Mutating a minibinder against a DUF930 domain-containing protein

The target is a DUF930 domain-containing protein from Devosia.

Target sequence: MISAMALYAGELLRDPANAQVRQTLPLLGPEERIVQLCNIEALEQIRLSGDKGFPDSLDASAFEETQVADGKLIAPLGAYRSSRGWYYVSFECTPGPDFESVEEFKFRLGDQVPRDLWEAHELIPEDFDDD

Starting minibinder sequence: MKRIKKEMDEIEEKFSDVVDDGDLEEMIEVLVEFIRKVKEAGKERDSDDGSSKYRRIVRKLLKKVLMLLQTIIIRLRIRRREEEGDEE

Computed backbone of the complex, before any changes:
Amino acid sequence: MISAMALYAGELLRDPANAQVRQTLPLLGPEERIVQLCNIEALEQIRLSGDKGFPDSLDASAFEETQVADGKLIAPLGAYRSSRGWYYVSFECTPGPDFESVEEFKFRLGDQVPRDLWEAHELIPEDFDDD
Amino acid sequence: MKRIKKEMDEIEEKFSDVVDDGDLEEMIEVLVEFIRKVKEAGKERDSDDGSSKYRRIVRKLLKKVLMLLQTIIIRLRIRRREEEGDEE
């Protein structure tokens, strides 16, 4: 796994332009809040580190359940979607004590998920070829 | 269950419509609505039945919440770039 050199979720959510988004997160339950905070960080890390373009969907538990252990959210095997389909991703996320930022993030970007697994794991393809 | 499937189909349609055509305020309204639906489905998941179908519903709704969050953040980033004239 790669240890992230920069962390984005806290800075992004503290930006005044994103205040309305930031104010929605406390409406979630505690566990869901941690999961969404970590997913926001994962999407930013994929966008800035990957070469597949902008990720538009993430399912951190697509293949293995996520776990909260020792103050970390662990996503052993999930998937993200970009313009060319679904790709494996794994990450470990340590939120800050107030759940308003991420303090540590480790991740691994994997290969494309075989197409025959997409339906079974509810991985919906981007549909832009209908025209 | 047809009622739950119909409800999820309506949620999916609303999600697609607001992402394609909604302005920022509409997207935030839908985001808050979906968060409320997560809480409602969570009560059914935790109630007398505790059924696995409501766990799946909560998971799907939380995925939509994440997708809305990302879409809103991207739209705000683009709008900010246009206001600052950094589009070169």

Nothing here has been measured, and every structure and outcome is a computed prediction.

Round 1 makes four mutations in the binder: I to L at position 28, R to E at position 36, T to A at position 71 and I to Q at position 78. The model suggests that they leave affinity higher than before, and all four enter the running best. In the binder's second helix, L28 rests against target Q20 as the isoleucine did. The other three positions have no lasting contact with the target before or after, so the contacts do not explain the gain, and no single mutation can be credited.

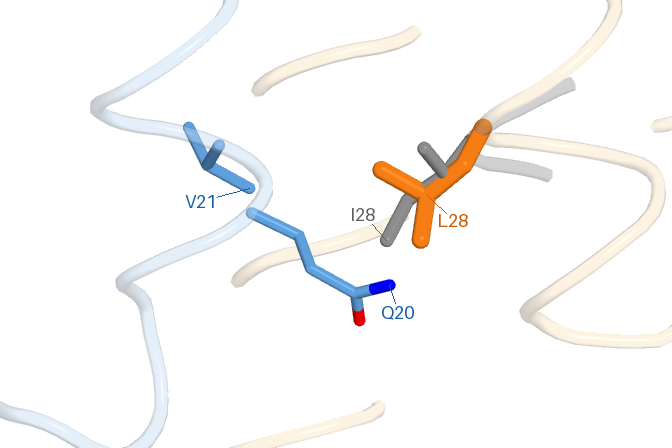
I to L at binder position 28, with the old side chain in gray, the new one in orange and target Q20 and V21 in blue. Here and below, any dashes link polar atoms that lie close in one sampled model; the text goes by what most predictions agree on, which may be fewer bonds.

Round 2 changes R to H at position 75. For this binder, predicted association is disfavored relative to the running best, so R75 stays. Neither side chain engages the target from this site in the third helix. Elsewhere, a salt bridge between binder R45 and target E32 disappears, which suggests an indirect cost.

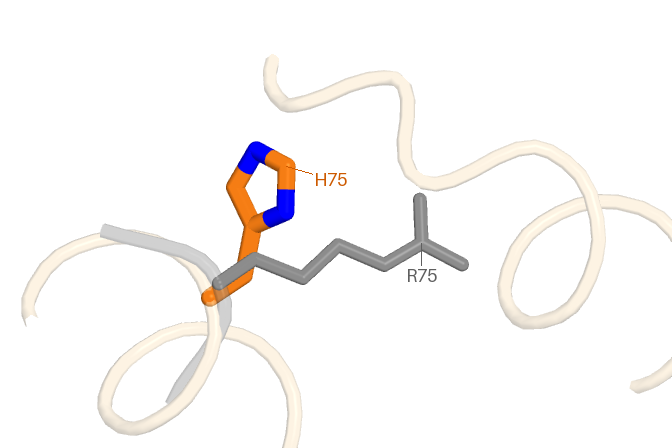
R to H at binder position 75, with no target residue near enough to draw.

Round 3 looks at R to L at position 45. The prediction is reduced binding, and the mutation is dropped. Arginine reaches from a binder loop to pair with target E32, whereas leucine has no charge and finds no steady partner. That pairing probably matters, since the design falls behind even as binder K60 gains a salt bridge to target E122 and binder R77 meets target L12.

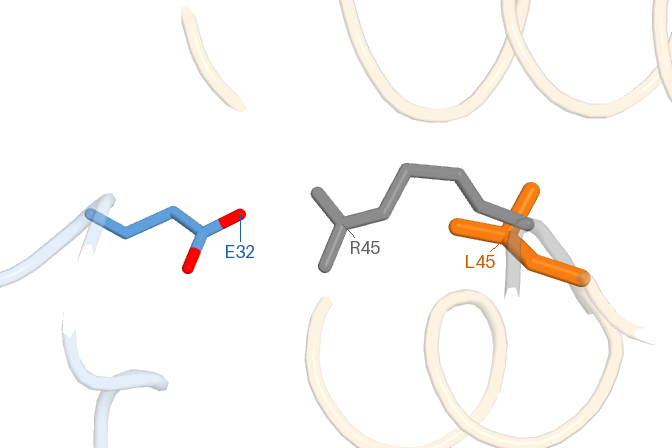
R to L at binder position 45, beside target E32.

Round 4 combines R to E at position 45, R to V at position 59, L to R at position 76 and R to E at position 80. If these go ahead, the running best is expected to be by far the better binder, so it is retained. The model cannot place the variant reliably. Beforehand, binder R45 and R80 pair with target E32 and D15, binder L76 lies against target N18, and binder R59 only grazes the surface. The charge reversals could turn attraction into repulsion, though their share of the loss is not isolated.

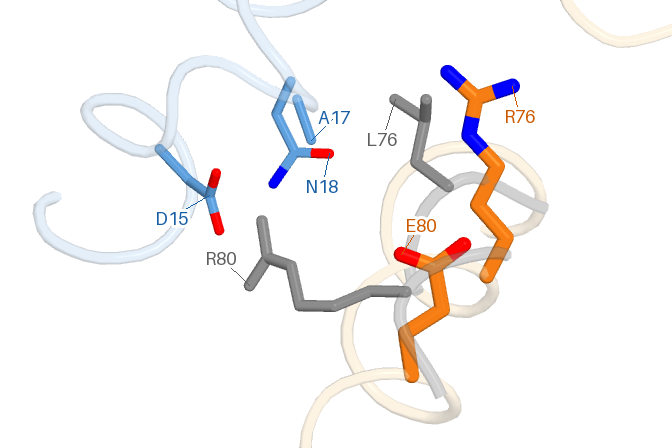
L to R at binder position 76 and R to E at position 80, with target D15, A17 and N18.

Round 5 brings L to F at position 28, L to P at position 66, Q to R at position 70 and R to Q at position 77. The computed verdict is greatly reduced binding, with no dependable bound structure, and the set is discarded. In the running best, binder L28 touches target Q20, binder L66 sits against target N39, L43 and L58, binder Q70 hydrogen bonds to the backbone of target P55, and binder R77 pairs with target E44. Proline, which disrupts helical hydrogen bonding, is a plausible culprit, but any of the four may contribute.

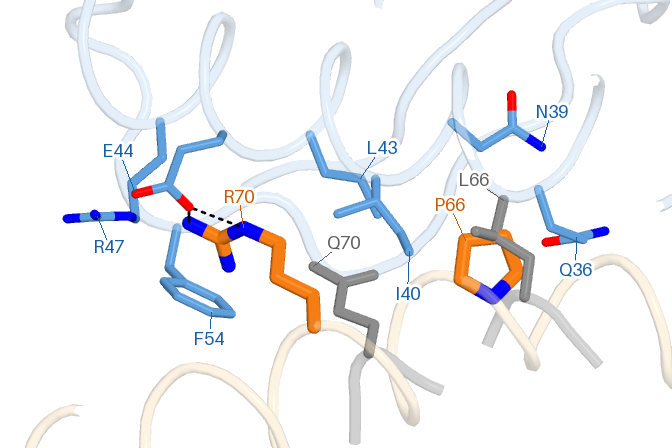
Q to R at binder position 70 and L to P at position 66, with target residues including N39, I40 and L43.

Round 6 introduces L to A at position 28, L to V at position 62, M to R at position 67 and Q to M at position 70. All told, this variant is predicted to bind far more weakly, and it is set aside. Its placement is uncertain, so only the old contacts offer clues. Smaller side chains may loosen the fit of binder L28 on target Q20 and of binder L62 on target E32 and Q36. Methionine cannot reproduce the hydrogen bond from binder Q70, and position 67, previously just brushing the target, acquires a charge.

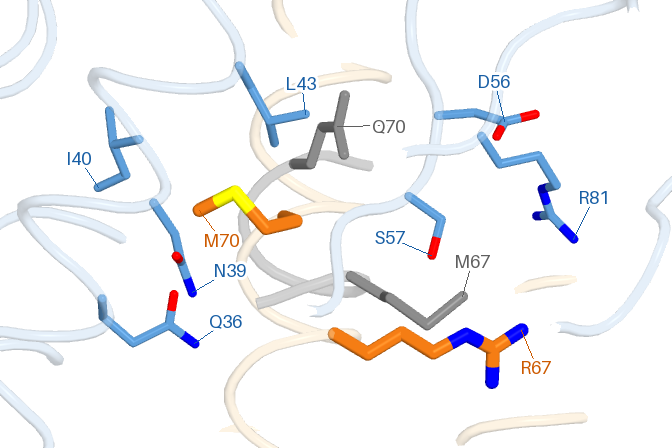
Q to M at binder position 70 and M to R at position 67, with target residues including L43, S57 and R81.

Round 7 changes K to V at position 63. The model suggests that this leaves affinity much lower than before, so the lysine stays. From the third helix, binder K63 forms a salt bridge with target D59, and with valine no convincing complex emerges. Because this mutation comes alone, it points to a need for a long, positively charged side chain here, although valine's poor fit to helices may also count.

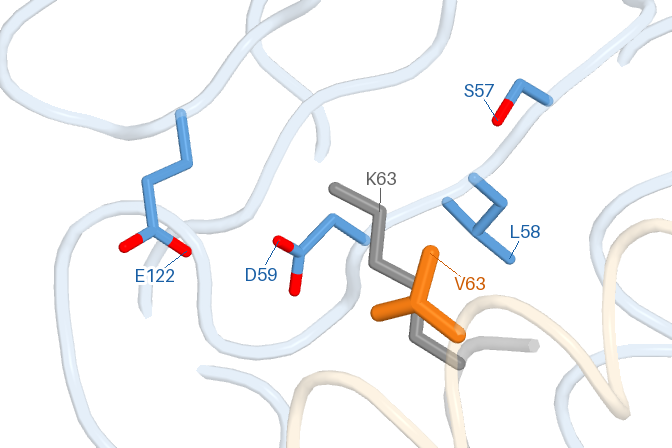
K to V at binder position 63, with target S57, L58, D59 and E122.

Round 8 combines L to A at position 31, R to I at position 45, I to R at position 73 and L to F at position 76. For the binder carrying these, modelled association is strongly disfavored relative to the running best, and none is kept. The original residues contact target T24, E32, L12 with V21, and N18, respectively, while the new contacts cannot be established. Putting a charge against the hydrophobic target residues L12 and V21 is one of several possible costs.

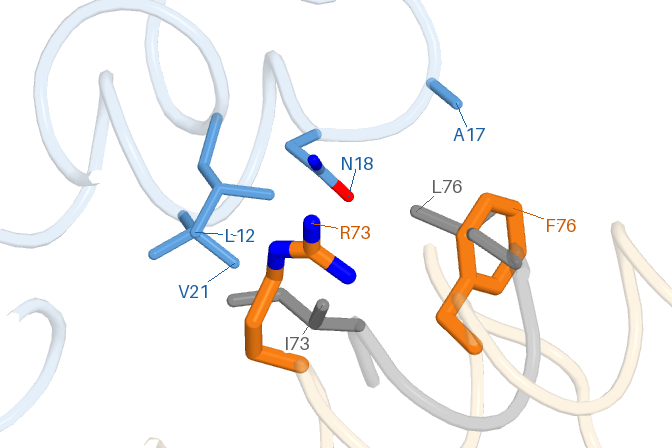
I to R at binder position 73 and L to F at position 76, with target L12, A17, N18 and V21.

Round 9 examines L to Y at position 69. The prediction is enhanced binding, and Y69 joins the running best. Leucine at this third-helix site leans on target V21. Tyrosine instead lies against target L25, L28 and Q36 and hydrogen bonds to target T24 and the backbone of L25, so a large ring with a polar tip appears to suit this mixed surface. The whole binder also shifts. Its E25 and E29 now meet target Q20, while its L31 leaves target T24 and its I35 leaves target T24 and L27.

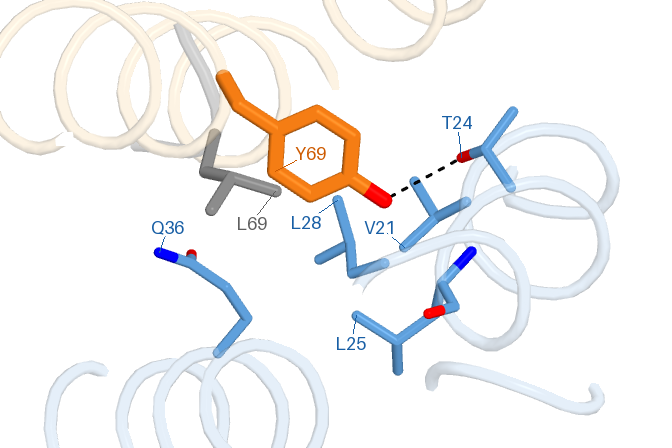
L to Y at binder position 69, with the old binder overlaid on the new placement beside target V21, T24, L25, L28 and Q36.

Round 10 changes K to V at position 39. If this goes ahead, the running best is predicted to remain the better binder, so K39 is retained. In the shifted complex, this second-helix lysine forms a salt bridge with target E32, whereas valine only skims target L27 and L28. The missing charge pair probably explains the decline, along with lost contacts such as the hydrogen bond from binder E29 to target Q20.

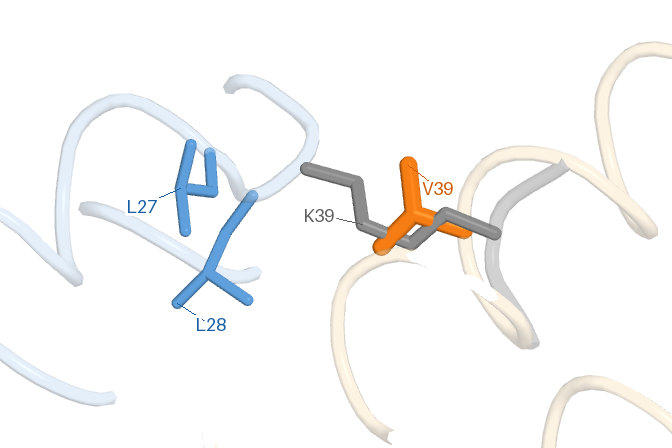
K to V at binder position 39, with the old binder overlaid on the new placement beside target L27 and L28.

Round 11 changes R to E at position 59. The computed verdict is essentially unchanged binding, and the running best keeps R59. Arginine makes only glancing contact with target E65, and glutamate has no steady partner, which may be why even a charge reversal is tolerated.

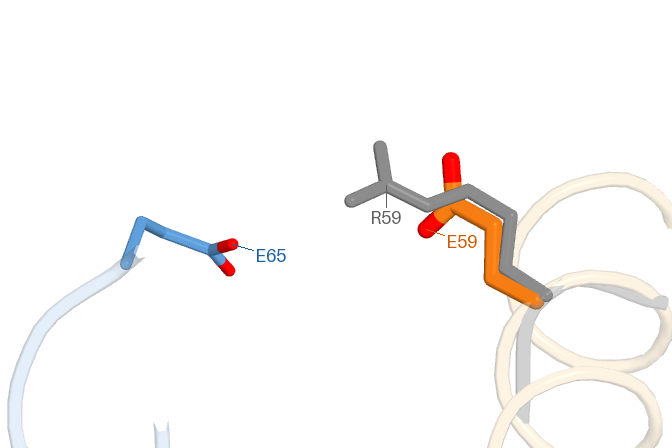
R to E at binder position 59, near target E65.

Round 12 brings E to Y at position 29, M to L at position 67, Q to I at position 70 and R to H at position 80. All told, the variant is expected to bind far more weakly, and it is dropped. The binder moves, and its Y29 and H80 are left without partners, giving up the hydrogen bond to target Q20 and the salt bridge to target D15. Binder L67 only brushes the surface, whereas methionine rested on target L58 and D59. Binder I70 reaches target V21 and I40 but lacks glutamine's hydrogen bond to the backbone of target L58. The new hydrophobic contact seems a poor exchange for these combined losses.

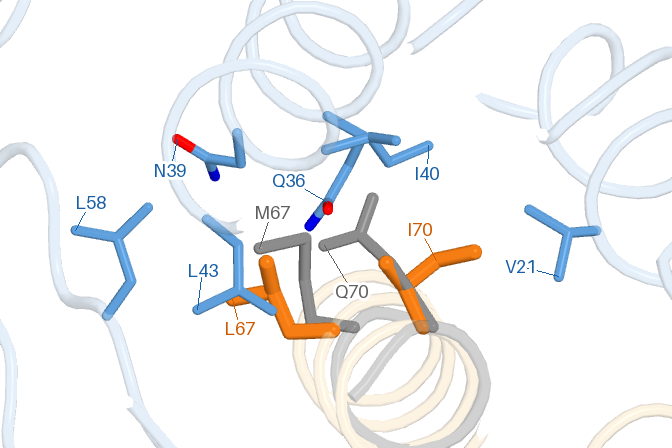
Q to I at binder position 70 and M to L at position 67, with the old binder overlaid on the new placement near target V21, I40, L43 and L58.

Round 13 changes V to L at position 32. The model suggests that this leaves affinity far lower than before, so valine stays. In the second helix, binder V32 sits against target T24 and L27. Leucine keeps both and adds target L28, while binder E29 loses its packing against target Q20 and binder K63 gains a hydrogen bond to the backbone of target S61. These modest changes do not explain so large a loss.

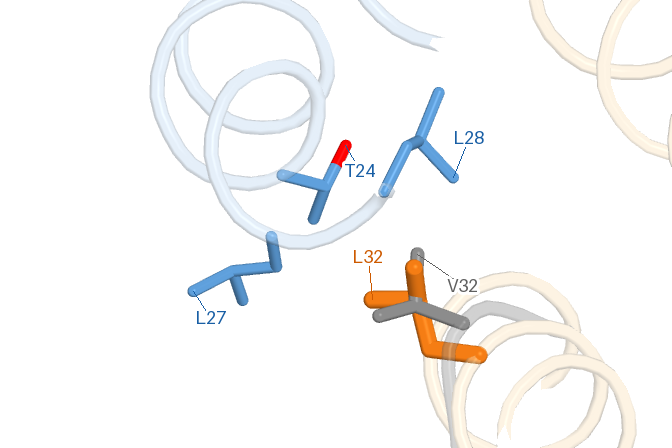
V to L at binder position 32, with target T24, L27 and L28.

Round 14 combines R to Y at position 59, K to M at position 63, L to K at position 66 and R to E at position 77. For this binder, predicted association is heavily disfavored relative to the running best, and the set is rejected. No trustworthy complex is obtained. Methionine cannot keep the salt bridge from binder K63 to target D59, which echoes round 7. However, the mutations also replace binder L66, which lies against target E32, and reverse the charge facing target E44, so the cause remains open.

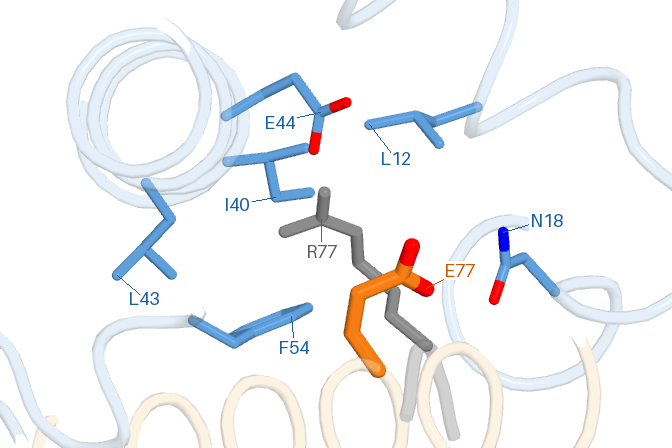
R to E at binder position 77, with target residues including L12, N18 and E44.

Round 15 considers V to H at position 32. The prediction is sharply reduced binding, and V32 is retained. Whereas valine fits against target T24 and L27, the histidine variant has no well-defined position on the target. Both hydrophobic leucine and polar histidine fare badly here, which suggests that size or shape is the constraint.

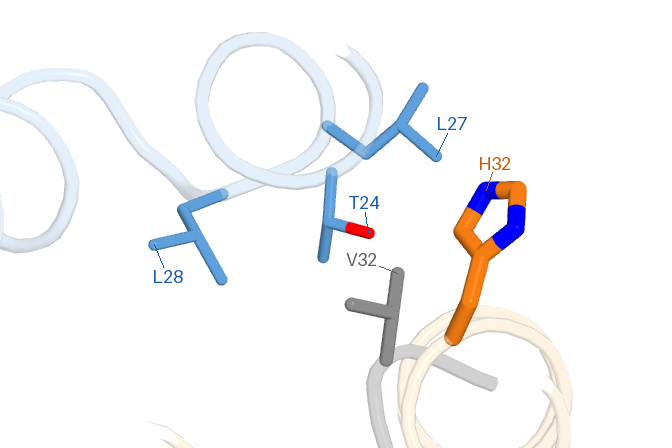
V to H at binder position 32, with target T24, L27 and L28.

Round 16 changes R to N at position 77. If this goes ahead, the running best is predicted to be outperformed, so N77 is adopted. Arginine in the third helix touches target L12 and pairs with target E44, but it also lies near the positive charge of target R47. The shorter, neutral asparagine hydrogen bonds to target N18, and binder R80 gains packing against target D15. Relief from repulsion, together with these new contacts, plausibly outweighs the lost salt bridge. Glutamine and glutamate also removed the positive charge, but their companion mutations prevent a fair comparison.

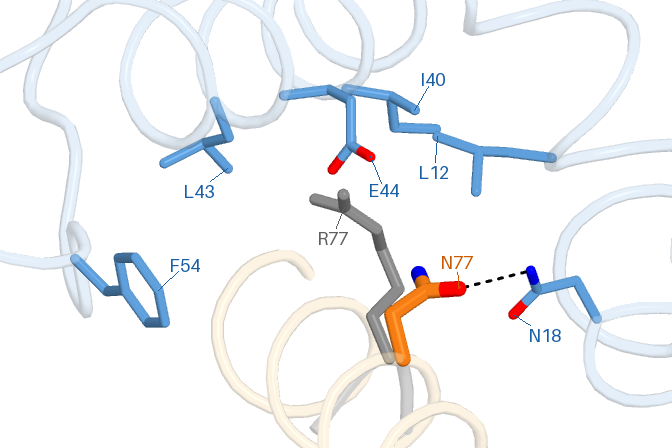
R to N at binder position 77, with target residues including L12, N18 and E44.

Round 17 changes K to R at position 60. The modelled verdict is about the same binding, and K60 stays. Both side chains form a salt bridge with target E122, so either positive group appears to serve.

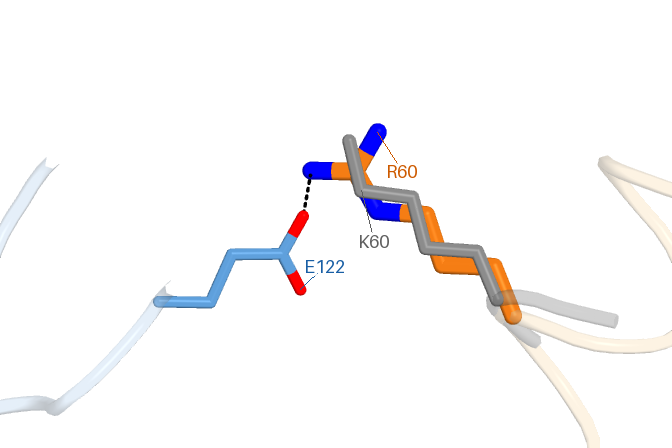
K to R at binder position 60, beside target E122.

Round 18 changes I to M at position 74. All told, the variant is predicted to bind more weakly, and I74 is kept. Both residues rest on target L43 and D56, and binder Y69 even gains packing against target T24. The contacts do not account for the decline, though a flexible methionine may cost more to hold in place.

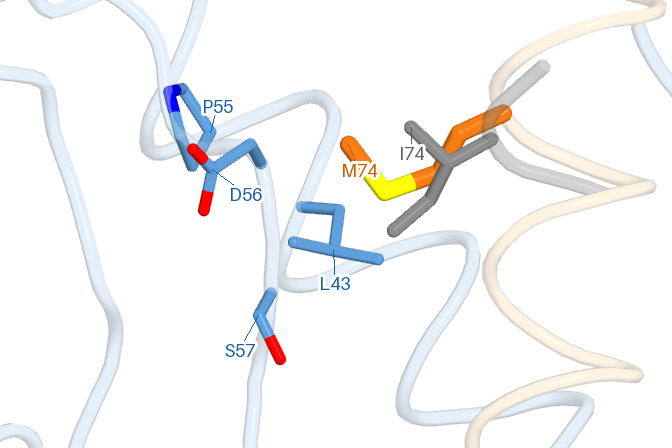
I to M at binder position 74, with target L43, P55, D56 and S57.

The best design overall is that of round 16, which carries the four mutations of round 1 plus L to Y at position 69 and R to N at position 77. It is predicted to bind far better than the starting design, and its interface is modelled with confidence.

Final sequence: MKRIKKEMDEIEEKFSDVVDDGDLEEMLEVLVEFIEKVKEAGKERDSDDGSSKYRRIVRKLLKKVLMLYQAIIIRLNQRRREEEGDEE

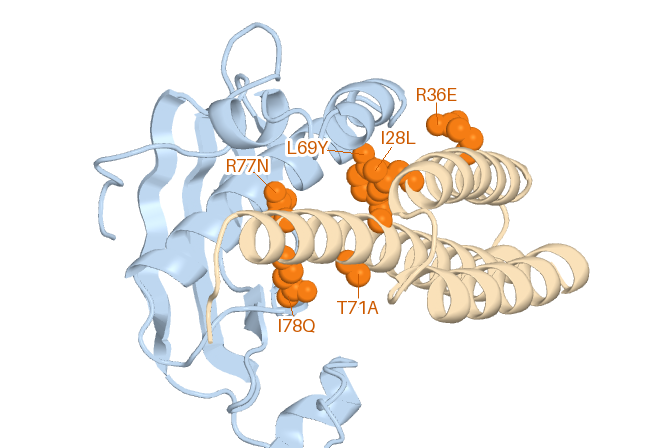
The whole final complex, with the target in pale blue, the binder in pale orange and the side chains that differ from the start as orange spheres.

The predictions favor a binder that meets this target with its second and third helices. Single mutations support tyrosine at position 69, for packing and hydrogen bonds around target T24 and L25, and neutral asparagine at position 77, facing target N18. They also favor compact, branched hydrophobic residues at two sites: valine at position 32 against target T24 and L27, and isoleucine at position 74 against target L43. Lysines are preferred at binder positions 39 and 63, opposite target E32 and D59, while either lysine or arginine at position 60 suits target E122.

Binder L28, M67 and I73 add hydrophobic packing, E29 and Q70 add hydrogen bonds, and R80 pairs with target D15, though these positions were changed only in groups and their requirements are less certain. The predictions argue against larger side chains at binder position 32, methionine at position 74, and trading the lysine at position 39 or 63 for a short hydrophobic residue.